# Editing a nanobody against UPF0102 protein BSR29_06145

The target is UPF0102 protein BSR29_06145 from Boudabousia liubingyangii, possibly a single domain of it: MKNQRVPKHNQKVGALGEELAARVLTKSDWKVVDRNWNCKYGEIDLIAERSGALAFVEVKTRLSTGSGSGAGQVNARKIRNLKRAISTYLEQEKPNDFYRLQMLVCEVHFCRNNPIPQVSIYRIEGF

The starting binder is a nanobody (VHH) of 113 residues: QVQLQESGGGLVQPGGSLRLSCAASGTIFSILLLGWYRQAPGKERELVASIFNSGTTRYAESVEGRFTISRDNVKNTLYLQMNSLKPEDTAMYYCRDLFTGSWGQGTQVTVSS

In silico complex, binder last:
Amino acid sequence: MKNQRVPKHNQKVGALGEELAARVLTKSDWKVVDRNWNCKYGEIDLIAERSGALAFVEVKTRLSTGSGSGAGQVNARKIRNLKRAISTYLEQEKPNDFYRLQMLVCEVHFCRNNPIPQVSIYRIEGF
Amino acid sequence: QVQLQESGGGLVQPGGSLRLSCAASGTIFSILLLGWYRQAPGKERELVASIFNSGTTRYAESVEGRFTISRDNVKNTLYLQMNSLKPEDTAMYYCRDLFTGSWGQGTQVTVSS
């Protein structure tokens, strides 16, 4: 059971970011089927499906004092490990039929001068 | 970019066999999640078989027991051994890297008496 009354600041921001990401995905007709899935190669934050596609979502939460976007860099080693984690998920969880696979980054930006967080989703090119 | 090239297709009689090959370049082969798809005239492409880096394989029900997928990480090559071929196996066969969604050009398999 998740305790919302007394979370540490970092846990609260991260959990809120993941919940907002899940809501944005749901509004785009994605069904979130797994969260915080772990294996020896790392963690997958959100896993979602939509008509023939399976998306693996990295949620990045950013705090800043102004409006702006920071492009997160995903190096080649991280991509390689993420592919191995995705392959492990597919082998172990055995989702139905072979889906089109997508890697998504959901960036959640909490800005002190804007009470409404900005959420953007983009696909990792060259995945 | 992953670059994929299929070969090994041809004309064969029912009950015959063919072995398809797919050469992959442009990335580290051992991290690919690979599959064979086929497309019969007037139909959508369908997944035939897939193979994980671990060697675990999966097959469409229509080909299980007759087709065998394999990969050679040293030669950077994906294979599909097709035995006991039937006229309904007639299709253009494609290999695909499921991570990038890249397709090969395809190789035609025709099974006719």

The target site combines helical residues, from Arg80 to Glu91, with strand residues such as Leu101 and loop residues such as Lys94, Phe98 and Phe127. Of the nanobody's binding loops, CDR1 starts beside target Arg80, CDR2 around Leu90 and Glu91, and CDR3 against Lys83, Ile86, Leu101 and Phe127. Numbering runs sequentially along each chain and follows no antibody scheme.

Each effect described here rests on a computed assessment of a predicted structure, not on measurement.

## 1. T56H and F99W

The first variant combines T56H with F99W, and it ranks lower than the start. Binder Thr56 originally hydrogen-bonds to target Glu91, while binder Phe99 fills a largely hydrophobic patch. The variant cannot be placed reliably on the target, and the effects of its edits cannot be separated. The start remains the running best.

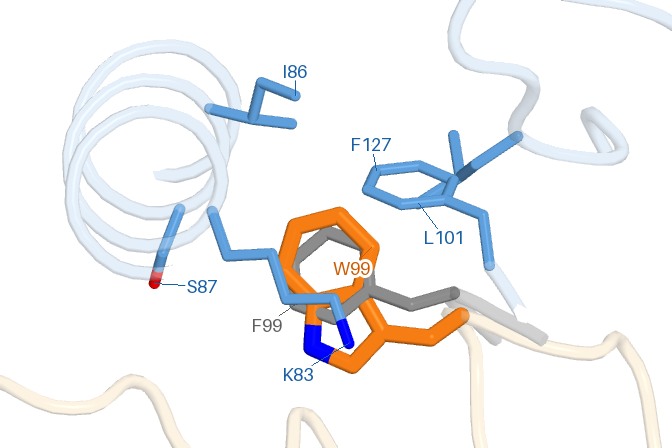
F99W among target Lys83, Ile86, Leu101 and Phe127, with the old side chain gray, the new one orange and target residues blue. Dashes in these pictures mark polar contacts in a single prediction; the description keeps to bonds found in a majority of the models.

## 2. S54Y

S54Y, in CDR2, is predicted to be very harmful. The original serine hydrogen-bonds to target Glu91, whereas the tyrosine variant yields no dependable complex. Tyrosine also has a hydroxyl, but its ring probably holds that group too far out to serve the same purpose.

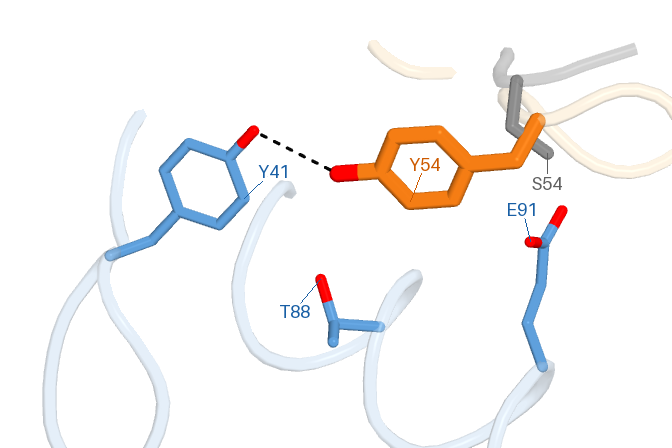
S54Y with target Tyr41, Thr88 and Glu91.

## 3. S50D and F52R

With S50D and F52R together in CDR2, predicted affinity decreases sharply. Binder Ser50 has no consistent partner, but Phe52 lies against target Leu90 and Glu91. Trading that ring for a charged group may be costly, although the new arrangement is uncertain and the aspartate could also contribute.

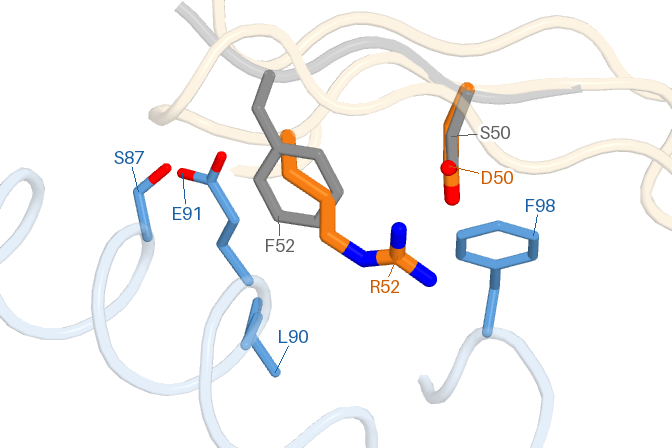
F52R and S50D, laid onto the earlier design's pose, with target Ser87, Leu90, Glu91 and Phe98.

## 4. I28E and N53S

Pairing I28E in CDR1 with N53S in CDR2 gives a variant that ranks higher. Binder Ile28 only grazes target Arg80, whereas the negatively charged Glu28 forms a salt bridge with it. Binder Asn53 has no lasting contact, while Ser53 hydrogen-bonds through its backbone to target Ser87. Either gain could explain the result, and both edits enter the running best.

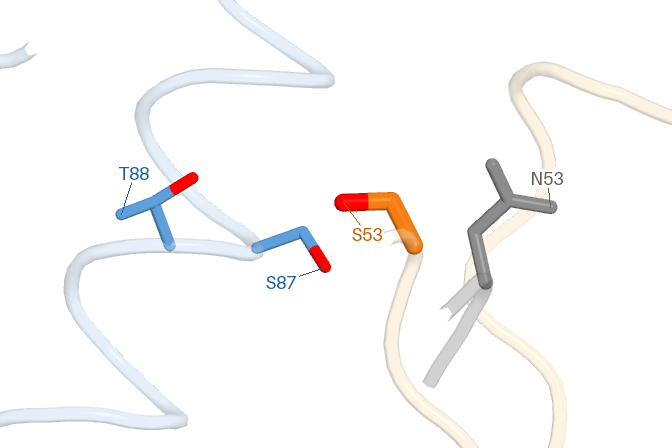
N53S beside target Ser87 and Thr88.

## 5. E28L and F52Y

The variant carrying E28L and F52Y ranks far lower than the running best. Leucine cannot make the salt bridge to target Arg80, and tyrosine adds a hydroxyl to the ring that rests on target Leu90 and Glu91. With no trustworthy model of the complex, the loss could stem from either edit or both.

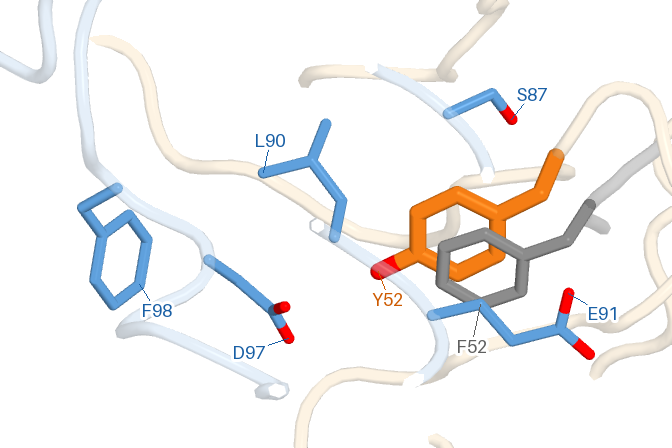
F52Y with target Ser87, Leu90, Glu91, Asp97 and Phe98.

## 6. F99L

F99L, in CDR3, is predicted to be harmless, with about the same rank. Binder Phe99 contacts target Lys83, Ile86 and Phe127, and the smaller leucine retains only Lys83. The contacts do not explain why so little changes. The running best keeps Phe99.

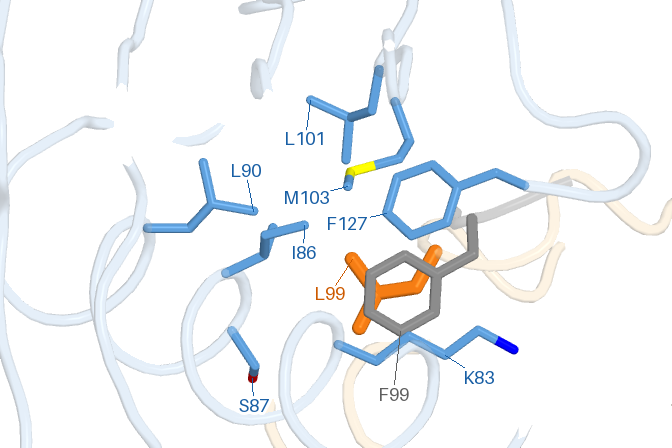
F99L among target Lys83, Ile86, Leu101, Met103 and Phe127.

## 7. R58L

After R58L in CDR2, predicted affinity decreases greatly. Binder Arg58 hydrogen-bonds to the target backbone at Glu91 and Pro95 and also leans on Pro95. A leucine side chain cannot donate hydrogen bonds, which may be why this variant has no well-defined binding position.

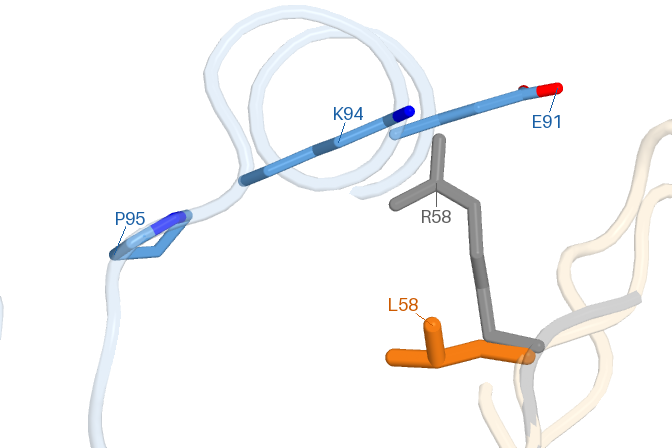
R58L near target Glu91, Lys94 and Pro95.

## 8. F52W

Made alone, F52W ranks far lower. Phenylalanine sits against target Leu90 and Glu91, but with tryptophan the complex is no longer predicted with confidence. Aromatic character is apparently not enough here, and the larger double ring may not fit.

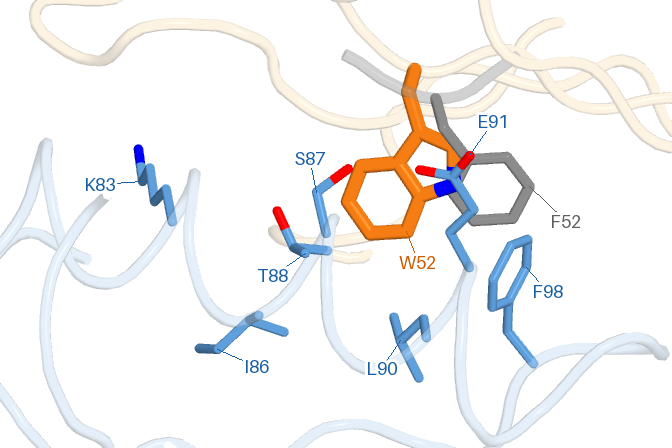
F52W, superimposed on the earlier design's pose, with target Ser87, Leu90, Glu91 and Phe98.

## 9. T56Q

T56Q, in CDR2, leaves predicted affinity about unchanged. Glutamine still touches target Glu91 but loses the threonine's hydrogen bond, and binder Arg58 loses its bond to the Glu91 backbone. These particular bonds therefore seem dispensable in this setting. Thr56 stays in the running best.

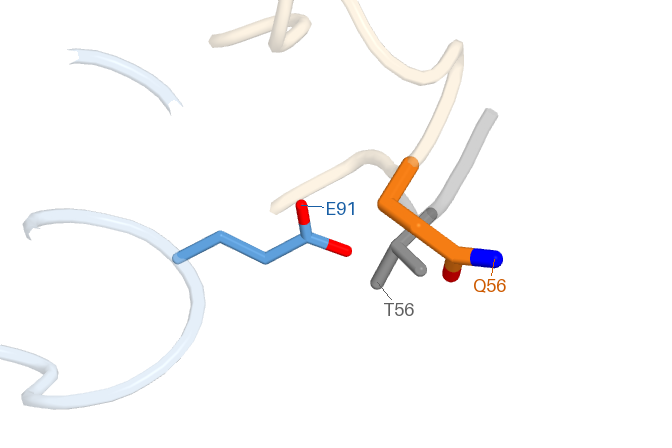
T56Q beside target Glu91.

## 10. F99Y

F99Y is predicted to be strongly harmful. Tyrosine preserves the CDR3 contacts with target Lys83, Ile86 and Phe127 and adds a hydrogen bond to the Lys83 backbone, so contacts alone do not account for the drop. One possibility is that the hydroxyl crowds a mostly nonpolar patch and gives up more in hydration than it regains.

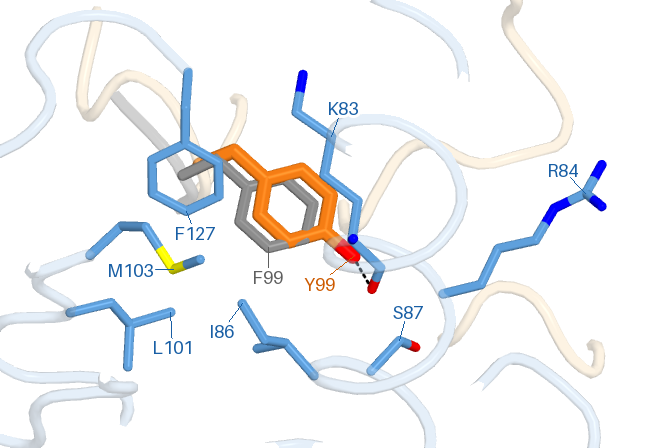
F99Y with target Lys83, Ile86, Leu101, Met103 and Phe127.

## 11. I31V

With I31V in CDR1, predicted affinity increases. Valine is one carbon smaller than isoleucine, and both lie against target Arg80, Lys83 and Arg84. The unchanged partners offer no explanation, though valine may settle more easily among the hydrocarbon stems of these basic residues. The edit is carried forward.

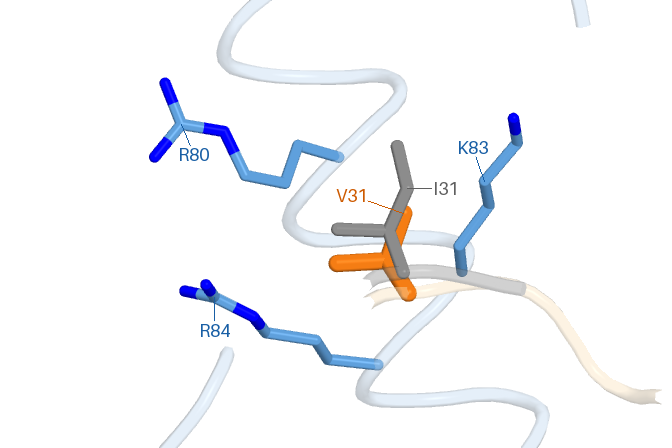
I31V among target Arg80, Lys83 and Arg84.

## 12. S53E

The CDR2 edit S53E ranks lower. Binder Ser53 now hydrogen-bonds to target Ser87 through both backbone and side chain. Glutamate exchanges these bonds for a salt bridge with target Arg84, while binder Val31 loses contact with target Lys83 and Arg84. The new charge pair seems not to repay what it displaces.

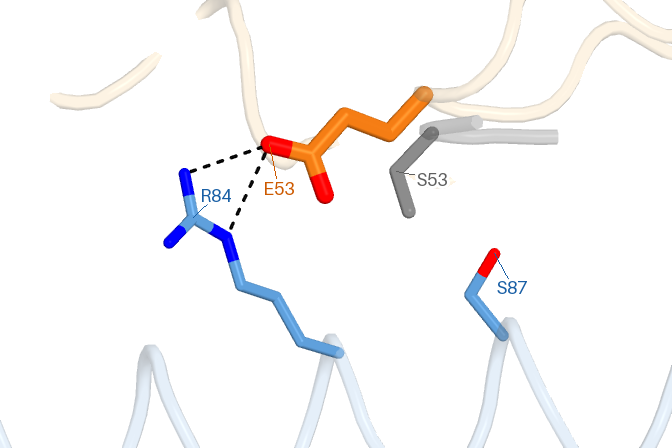
S53E with target Arg84 and Ser87.

## 13. S54A

S54A is predicted to do substantial harm. It removes the hydroxyl that bonds to target Glu91, and no reliable docking remains. Since both the smaller alanine and the larger tyrosine fare badly, binder position 54 probably needs a hydrogen-bond donor on a short side chain.

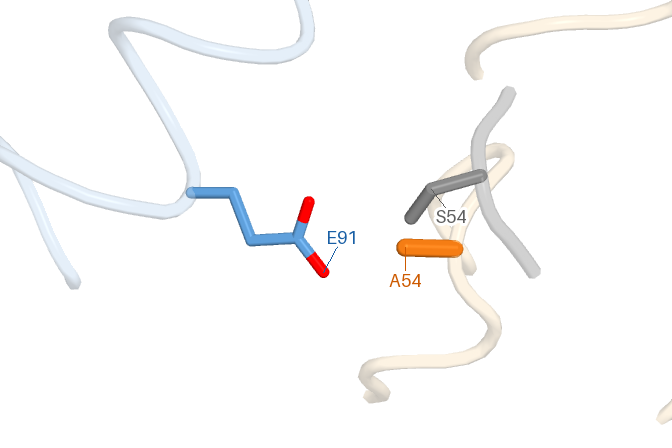
S54A beside target Glu91.

## 14. S50L

S50L, in CDR2, is predicted to be helpful. Serine makes no persistent contact, and leucine only brushes target Asp97, which hardly explains the gain. A larger nonpolar side chain might instead support neighboring binder residues. Leu50 joins the running best.

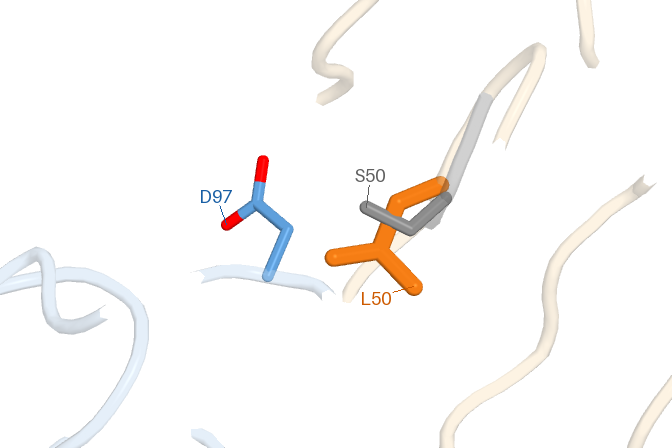
S50L near target Asp97.

## 15. R58I

When R58I is introduced, the variant ranks lower. Binder Arg58 bonds to the backbone of target Glu91 and lies along Glu91 and Lys94, whereas isoleucine meets target Phe98. Binder Phe52 gains contact with target Ser87, but binder Ser53 loses its hydrogen bonds there. As with leucine, a shorter nonpolar group appears a poor substitute for arginine's reach and polar tip.

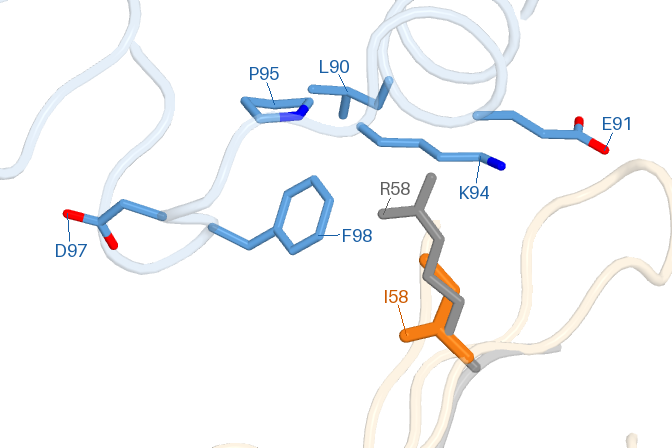
R58I with target Leu90, Glu91, Lys94 and Phe98.

## 16. L32P and R58P

Combining L32P in CDR1 with R58P in CDR2 decreases predicted affinity steeply. Binder Leu32 skims target Lys83 and Arg58 engages target Glu91 and Lys94, but neither proline holds a contact. Binder Tyr37 picks up target Phe98, while binder Glu28 loses its salt bridge to target Arg80. Proline restricts the backbone and may distort either loop, although the share of each edit is unknown.

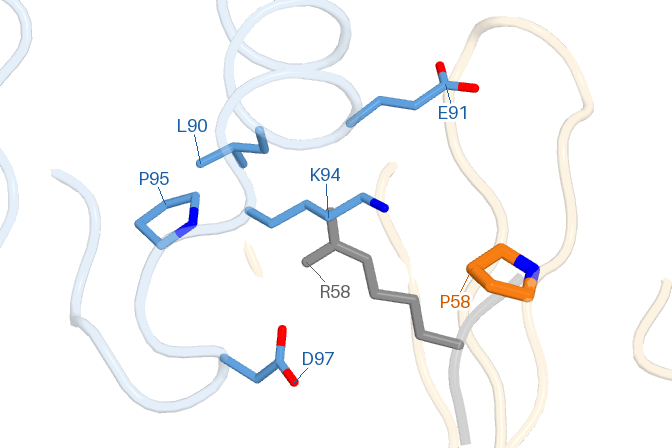
R58P near target Glu91, Lys94, Pro95 and Asp97.

## 17. F99W

F99W, this time on its own, ranks far lower. Both rings contact target Lys83, Ile86, Leu101, Met103 and Phe127. Elsewhere, binder Leu98 gains target Leu101, and binder Glu28 stops packing against target Arg80. The bulkier ring may shift the nanobody, and a size limit would also fit the leucine and tyrosine results.

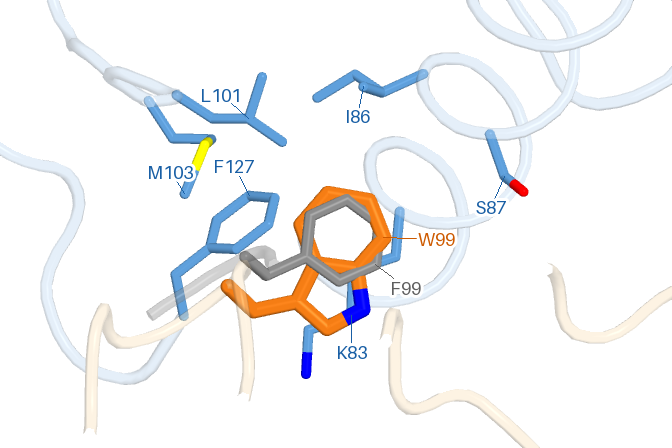
F99W among target Lys83, Ile86, Leu101, Met103 and Phe127.

## 18. L33I

L33I, in CDR1, increases predicted affinity. Leucine makes only glancing contact with target Ser87, Leu90 and Leu101, whereas isoleucine nestles against Ile86 and Ser87. The side chains are isomers, so branching nearer the backbone probably matches the target helix better. The edit is kept.

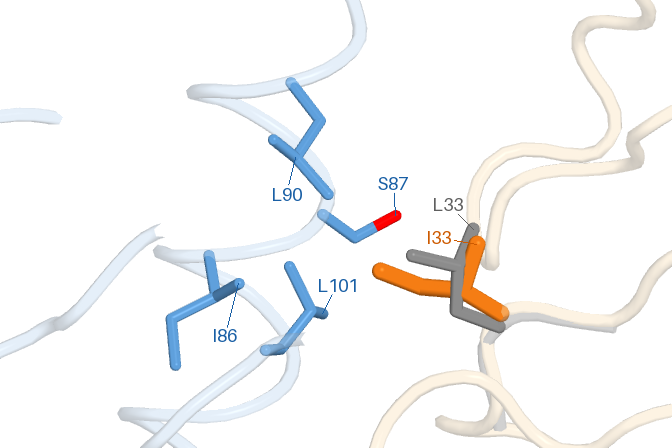
L33I with target Ile86, Ser87, Leu90 and Leu101.

## The final design

The overall best carries I28E, I31V, L33I, S50L and N53S. It ranks far higher than the start, and its interface is predicted with confidence.

Its sequence is: QVQLQESGGGLVQPGGSLRLSCAASGTEFSVLILGWYRQAPGKERELVALIFSSGTTRYAESVEGRFTISRDNVKNTLYLQMNSLKPEDTAMYYCRDLFTGSWGQGTQVTVSS

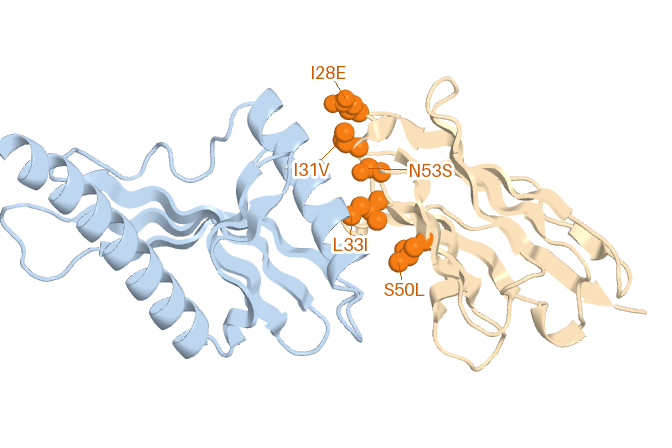
The whole final complex, with the target pale blue, the binder pale orange and side chains that differ from the start as orange spheres.

## What this target wants from a binder

The predictions favor a CDR2 fitted closely to the target's helical surface. Binder Phe52 covers target Leu90 and Glu91, the short Ser53 and Ser54 hydrogen-bond to target Ser87 and Glu91 respectively, and the long Arg58 reaches the Glu91 backbone. Binder position 56 accepts threonine or glutamine, and leucine is preferred to serine at position 50.

In CDR1, they favor compact, beta-branched side chains: Val31 against target Lys83 and Arg84, and Ile33 against target Ile86 and Ser87. Binder Glu28 plausibly suits target Arg80, although its benefit is never isolated and the final model shows packing there without a salt bridge. In CDR3, position 99 is best kept nonpolar and no larger than phenylalanine. The final model also places binder Leu98 on target Phe98 and bonds binder Arg96 to the backbone of target Tyr99, but no edit tests these contacts.

The predictions argue against giving the binder tryptophan at 52, glutamate at 53, alanine or tyrosine at 54, nonpolar residues at 58, or tyrosine or tryptophan at 99. They favor preserving CDR2's main contacts and refining the nonpolar shapes around them, since an added hydrogen bond or salt bridge does not by itself raise predicted affinity.